# Designing a minibinder against polynucleotide kinase from Triparma

Target: MAKKRKKVGKASAAGQNIDGSVSYTFLDIDGVLAPFGGGEPPPRPANEDCSEFFAPFDPDCLNRLAQLVSRTSTTLVLSSSWRASPSAIDAIRERFRDFGSPLAEQTIALTTDLKRHEPRQWEILRWLEANRLVDSCWCALDDEDLIDGAENRQRREVFVNRAVLVQSEVGFNDDNLERALQILNSQHA

Starting binder: MDEKKAYKQMRKAVILLVIGDGGEPDEEDREAFEEFFKKHPPVFEEFYKRYPKVFKRIFKKLQ

Structure prediction before any mutation:
């Protein structure tokens, strides 16, 4: 009765193989990698495996995310509503694979827990507290105002030096990349 | 709230309530959706034109 002790038993905790993890980046999708530029709906993806609702990612936003990952070795934690659907998570993985390294190596194994009607700040904070990572090196890429948004001003100081406010019509841009790098590098010191 | 932010919030609601495992809407969901519809009618029109099947599923779930 041979028991497979080394089956990717930490696959559920892919953080073990990302456990060179020196920082964490909470990643939103809509308005961050898939901006709503010009007010027009994004074109439908060419890949028919995507649902009718999952827009393609902006190549420049992807390139900047790839630079963030490459330069900081940050571990991505999915905080987007896309985490509510296995097919949406698979669409992210497929688009990361199509981009190539270093995004292709991202398994999207880490997500914040979905709690209906809970603000984004609480979802992120709950994940950090559950993992004892509140004081660790992390940032959050989101087009919601995680600092001064009306939903949770009591936790403002947790997010004030960690949140990168992305403009949803543009997505993750060069200024956002520089801010994320500043946050993650200053937390490493 | 501008229309781009409203569009993102509607996408979030669709993913959570229609596509994901968010389950059946509760009364808080219905109130939020009704307020959103009142504040941003053009966003609903755009969703219906772009995603008529998704919009019909949302409407049916919110009954």
């Amino acid at each position: 009765m041979a028991k497979k002790r080394k089956k990717v038993g930490k696959a559920s905790a892919a953080g073990q193989n990302i456990d060179g993890s020196v920082s964490y980046t909470f990643l939103d999708i809509d308005g961050v990698l898939a901006p709503f530029g010009g007010g027009e709906p994004p074109p439908r993806p060419a890949n028919e495996d995507c649902s009718e609702f999952f827009a393609p990612f902006d190549p420049d936003c992807l390139n900047r995310l790839a630079q963030l990952v490459s330069r900081t070795s940050t571990t991505l934690v999915l905080s987007s509503s896309w985490r509510a659907s296995p097919s949406a998570i698979d669409a992210i993985r497929e688009r990361f694979r199509d981009f190539g390294s270093p995004l292709a190596e991202q398994t999207i194994a880490l997500t914040t827990d979905l709690k209906r009607h809970e603000p984004r700040q609480w979802e992120i904070l709950r994940w950090l507290e559950a993992n004892r990572l509140v004081d660790s090196c992390w940032c959050a890429l989101d087009d919601e105002d995680l600092i001064d948004g009306a939903e949770n001003r009591q936790r403002r100081e947790v997010f004030v030096n960690r949140a990168v406010l992305v403009q949803s019509e543009v997505g993750f841009n060069d200024d956002n990349l520089e801010r994320a790098l500043q946050i993650l590098n200053s937390q490493h010191a | 709230m501008d229309e781009k932010k409203a569009y993102k919030q509607m996408r979030k609601a669709v993913i959570l309530l229609v596509i994901g495992d968010g389950g059946e809407p509760d009364e808080e969901d219905r109130e939020a959706f009704e307020e959103f519809f009142k504040k941003h009618p053009p966003v609903f029109e755009e969703f219906y034109k772009r995603y008529p099947k998704v919009f019909k599923r949302i409407f049916k779930k919110l009954q």

All structures and binding outcomes here are computational predictions, and none comes from an assay.

## The helices along the interface

Does I15F+V54L hurt binding compared with the starting design?

Prediction: No, it helps greatly, and this mutant becomes the baseline. In the binder's first helix, F15 meets the same target residues as isoleucine did: F53, F54, S81 and W82. A ring may fill this aromatic patch better. In the fourth helix, L54 reaches the target's D49 and F53, where valine made no lasting contact. Either mutation could account for the gain.

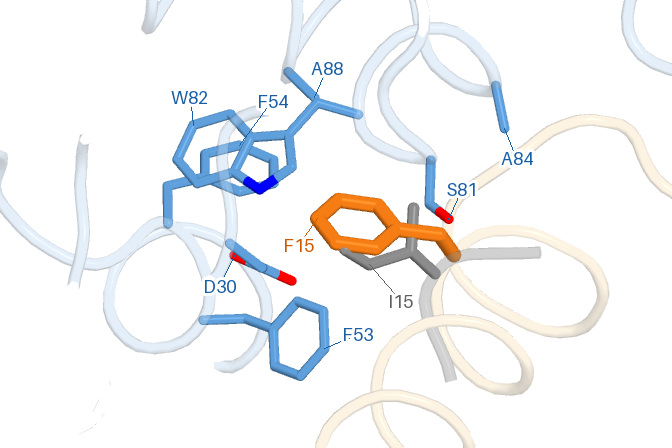
I15F beside target F53, F54, S81 and W82, with the old side chain gray, the new one orange and target residues blue. Here and below, any dashes link polar atoms that lie close in one sampled model; the description keeps to bonds found in a majority of the models.

Following K4Y+E28F, how does the binder compare with the baseline?

Prediction: It binds much worse. In the baseline, the binder's K4 lies against target F36 and E169, and E28, in the second helix, against target H117. Both charged side chains become bulky rings, but the mutant cannot be placed reliably, so the cause stays open.

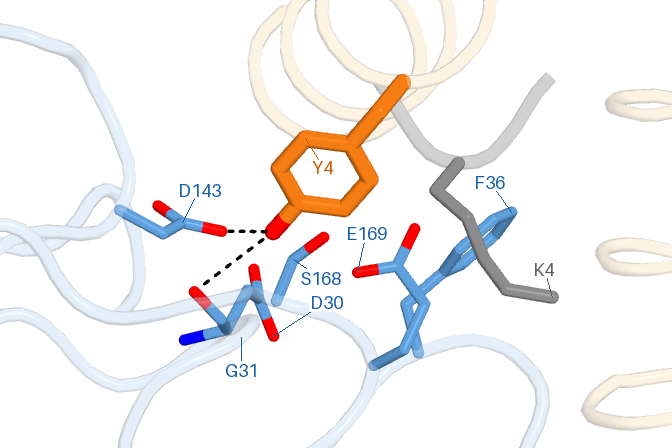
K4Y near target F36, S168 and E169.

Does R11H+L17A weaken or strengthen the grip on the target?

Prediction: It weakens it. The binder's R11 forms a salt bridge with target D30 and a hydrogen bond to the F53 backbone. The shorter histidine instead hydrogen-bonds to D30, S81 and W82, while A17 gives up a faint touch on target R116. The binder shifts and finds new contacts, but its V14 and F15 leave target F53, which plausibly costs more than is gained.

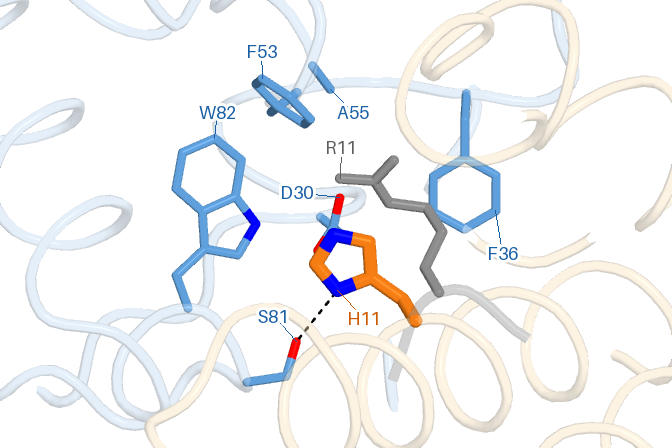
R11H among target D30, F53, S81 and W82.

## The loops and their neighbours

Is binding better after Y51L, or not?

Prediction: It is far worse, with no dependable bound arrangement. The binder's Y51, in the loop after the third helix, rests against target E52 and F53. Leucine is hydrophobic too, so this lone mutation suggests that the ring's flat shape matters.

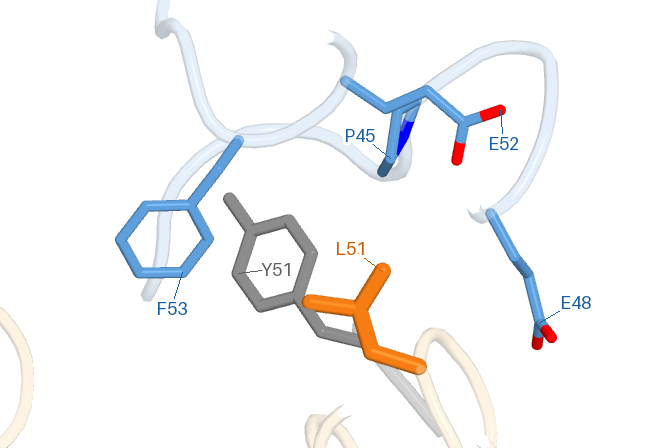
Y51L near target E52 and F53.

Does L17M+G22A+K49M hurt binding?

Prediction: Yes, badly, and the model cannot settle on a complex. The binder's L17 and K49 only graze target R116 and R44, respectively, whereas G22 hydrogen-bonds to R116 through its backbone. Alanine might restrict that loop's shape, though no mutant tests it alone.

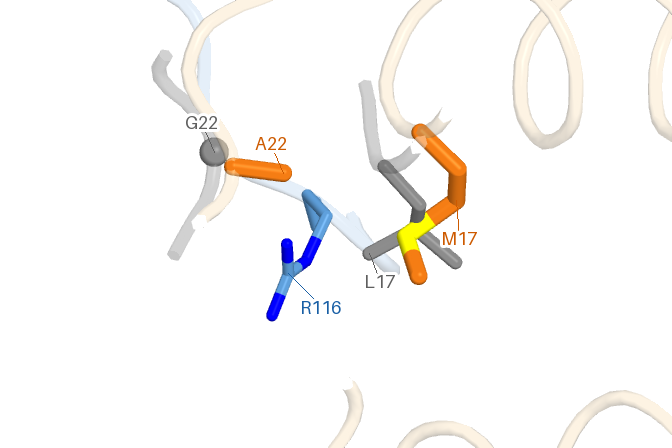
G22A and L17M beside target R116.

Following I19N+D26T+D29N, how does the binder compare with the baseline?

Prediction: It binds far worse and has no reliable placement. The binder's I19 covers target C50, F53 and F54, an oily surface ill suited to asparagine. Its D26 and D29 hydrogen-bond to target H117, and D29 also pairs with R116. Losing hydrophobic cover and negative charge together may disturb both patches.

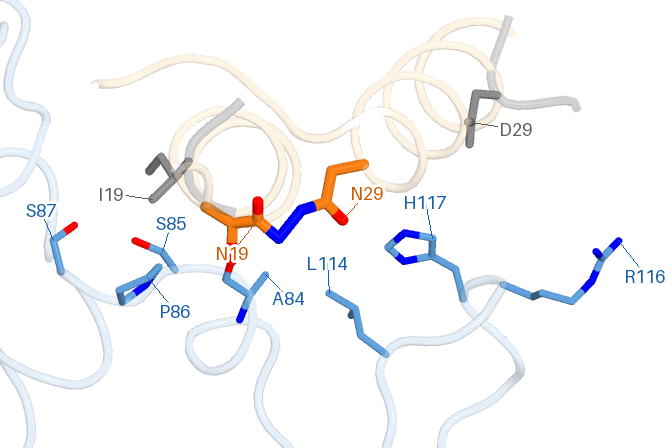
I19N and D29N with target A84, L114, R116 and H117.

Does K4M+E28T weaken or strengthen the grip?

Prediction: It weakens it sharply. The binder's M4 keeps target F36 but loses E169, and T28 still touches target H117. Methionine offers nothing polar to an acidic neighbour, yet such modest contact changes hardly explain so large a drop.

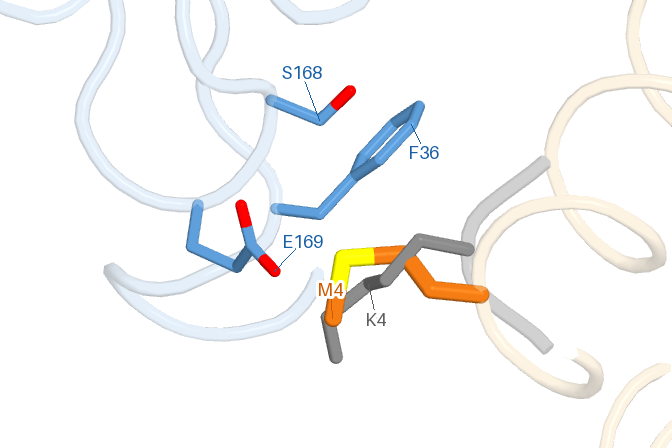
K4M beside target F36, S168 and E169.

Is binding better after F15N+D21E+F47S, or not?

Prediction: No, it is much worse, and no trustworthy complex emerges. The binder's F15 and F47 both lean on target F53, and both become small and polar. Losing those rings seems a likelier cause than lengthening D21, a loop residue that just brushes target A84.

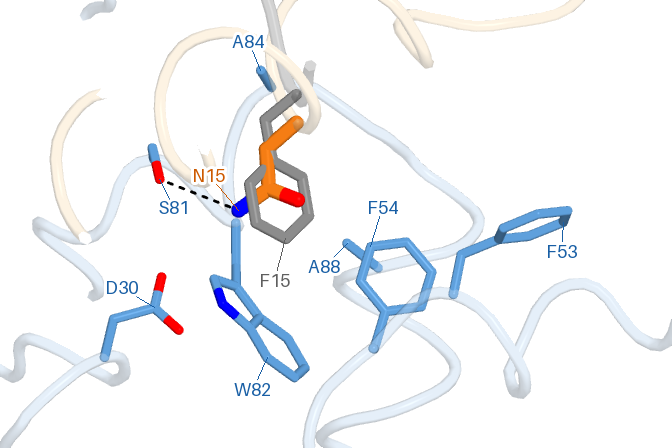
F15N amid target F53, F54, S81 and W82.

Does K12R+Y51F hurt binding?

Prediction: No, binding is essentially unchanged, and the baseline stays. In the first helix, R12 keeps target S81 and gains a salt bridge to E123, but sits near the positive R83 and R120, so attraction and repulsion may cancel. The binder's F51 keeps tyrosine's contacts with target E52 and F53. Taken with Y51L, this suggests that the ring matters more than the hydroxyl.

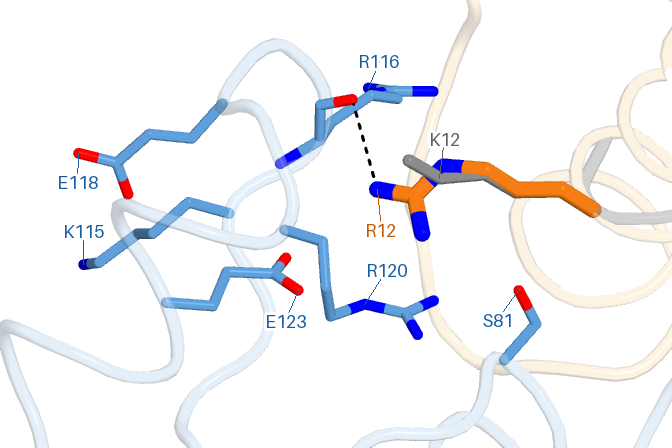
K12R near target S81, R120 and E123.

## The first helix and the loop beyond it

Following K4N, how does the binder compare with the baseline?

Prediction: It binds better and becomes the baseline, alongside I15F+V54L. The binder's N4 stays against target F36 and forms a hydrogen bond to E169, which lysine merely touched. A short amide appears to suit this partly polar spot, even though the binder's R50 loses contact with target P41.

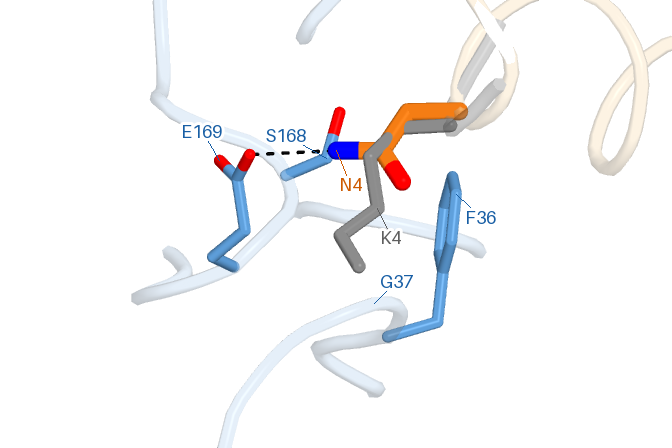
K4N beside target F36, S168 and E169.

Does L16Y+G23I+F33Y weaken or strengthen the grip?

Prediction: It weakens it greatly, leaving the binder's placement uncertain. In the baseline, its L16 lies against target L114 and R116, G23 skims R116, and F33 has no lasting target contact. A branched isoleucine could strain the loop at position 23, but the three effects cannot be separated.

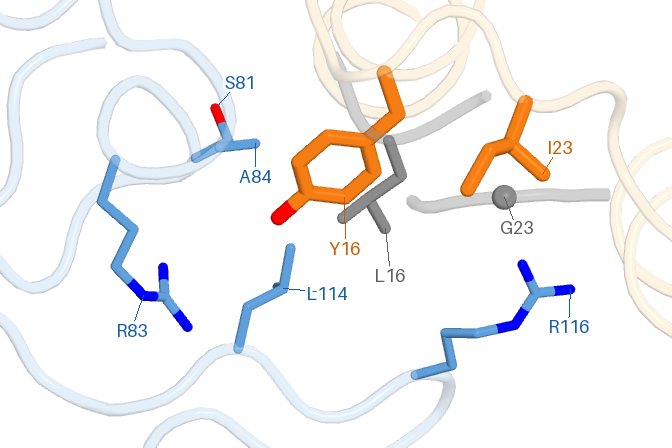
L16Y and G23I near target A84, L114 and R116.

Is binding better after G20A, or not?

Prediction: No, it is far worse, without a credible bound arrangement. The binder's G20 sits just past the first helix, lightly touching target A84 and S85. Only a methyl group is added, and these slight contacts do not explain the loss.

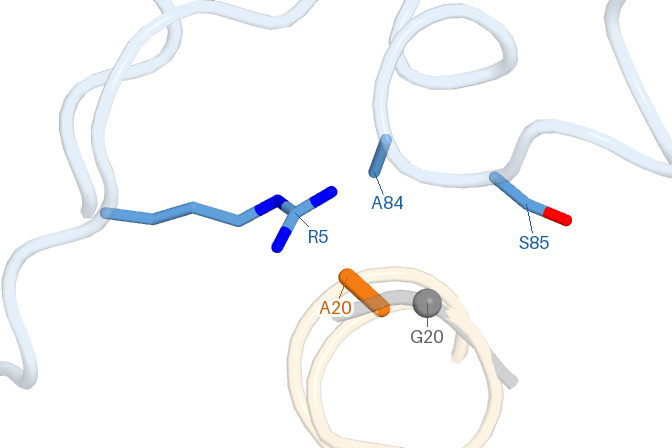
G20A beside target A84 and S85.

Does V14N+F15W+G23Y hurt binding?

Prediction: Yes, severely, and the model finds no convincing placement. The binder's V14 touches target F53, a poor partner for a polar amide. Tryptophan may overfill the space F15 occupies among target F53, F54, S81 and W82, and tyrosine adds bulk to the loop near R116. Any of these could be responsible.

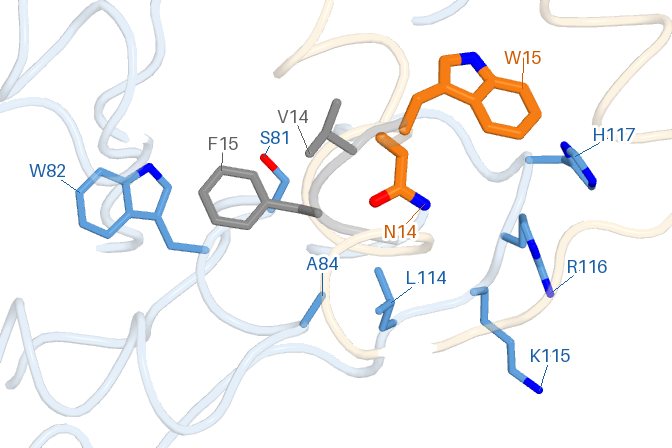
F15W and V14N, laid onto the baseline's pose, near target S81, W82 and A84.

Following L16Y+E28R, how does the binder compare with the baseline?

Prediction: It binds comparably, so neither mutation is kept. The binder's Y16 retains target L114 and R116 and extends to S81 and A84. Its R28 still touches target H117 despite the reversed charge, and K8 and K12 gain salt bridges to target E144. The extra contacts bring no net benefit, but Y16 can evidently be accommodated, which points toward G23I or F33Y in the earlier loss.

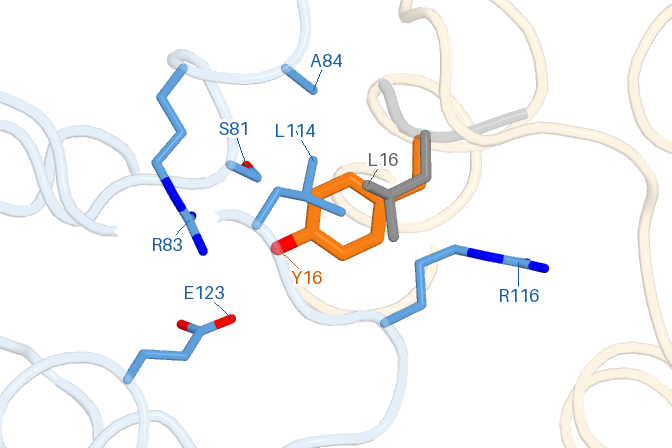
L16Y among target S81, A84, L114 and R116.

Does N4Y+V14M+G23E weaken or strengthen the grip?

Prediction: It weakens it. The binder's Y4 touches target F36, S168 and E169 but lacks asparagine's hydrogen bond. M14 stays on target F53, and E23 gains a salt bridge to target R116, while the binder's D29 loses some contact with that arginine. The new ion pair may not repay the loss of the amide or of glycine's flexibility.

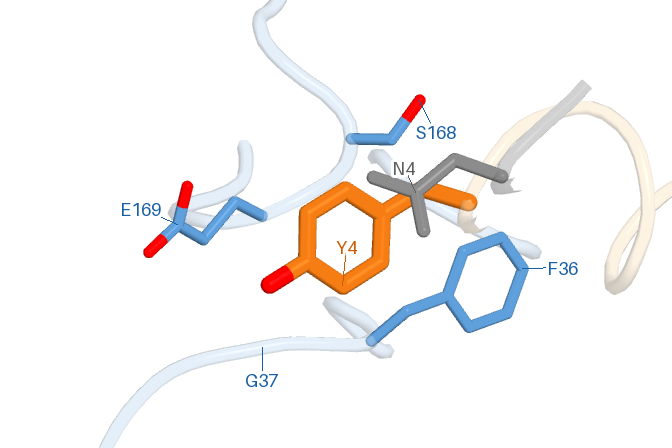
N4Y beside target F36, S168 and E169.

Is binding better after Y7R+G20A+F55M, or not?

Prediction: Better, yes, and all three mutations are kept. In the first helix, R7 takes over tyrosine's contact with target F36, and A20 now rests against target A84. The binder's N4 gains a hydrogen bond to target S168 and its R11 reaches F36, while M55, like the phenylalanine before it, has no lasting target contact. G20A alone was very harmful, so its effect apparently depends on its companions, in a way these contacts do not explain.

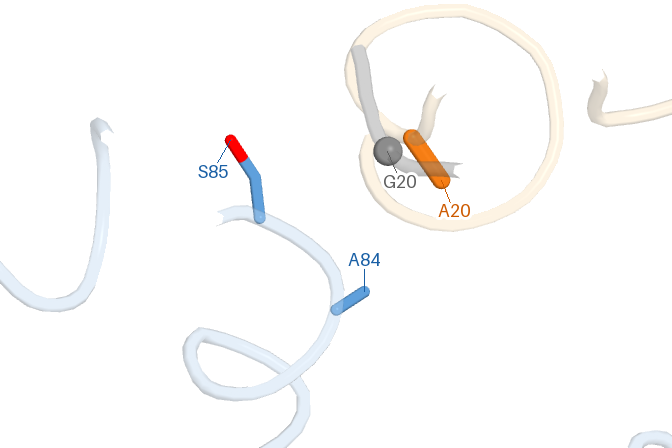
G20A next to target A84 and S85.

## What the target wants from a binder

The best design carries K4N+Y7R+I15F+G20A+V54L+F55M. It is predicted to bind far better than the starting design, with a confidently modelled interface.

Final binder: MDENKARKQMRKAVFLLVIADGGEPDEEDREAFEEFFKKHPPVFEEFYKRYPKLMKRIFKKLQ

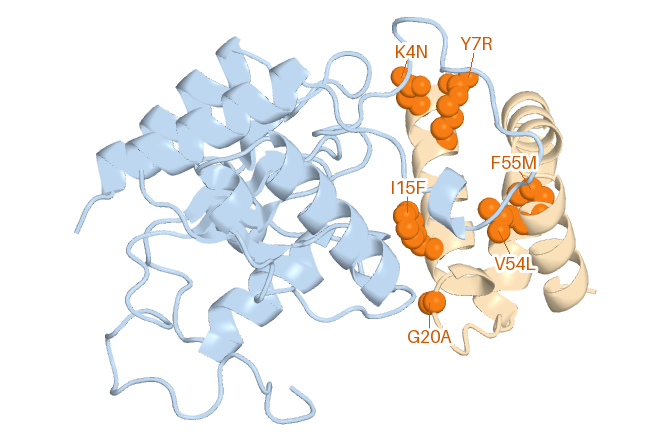
The final complex, with the target pale blue, the binder pale orange and side chains that differ from the start as orange spheres.

The predictions favor hydrophobic cover around target F53, F54 and W82, supplied by the binder's V14, F15, I19 and L54, with an aromatic ring at position 51. Every mutant that put a small polar residue into this cluster fared much worse, although each carried other mutations.

They also favor positive side chains facing the target's aspartates: binder R11 against D30, and K8, never mutated here, against D28, D142 and D143. Near target F36, S168 and E169, asparagine is the preferred residue at binder position 4. Opposite target R116 and H117, the best design keeps the acidic D26 and D29 and the glycines at 22 and 23.

The changes to avoid are removing the ring at binder position 51 and introducing G20A on its own. Shortening R11 and replacing the glycines at 22 or 23 also look risky, though they were tested only in combination.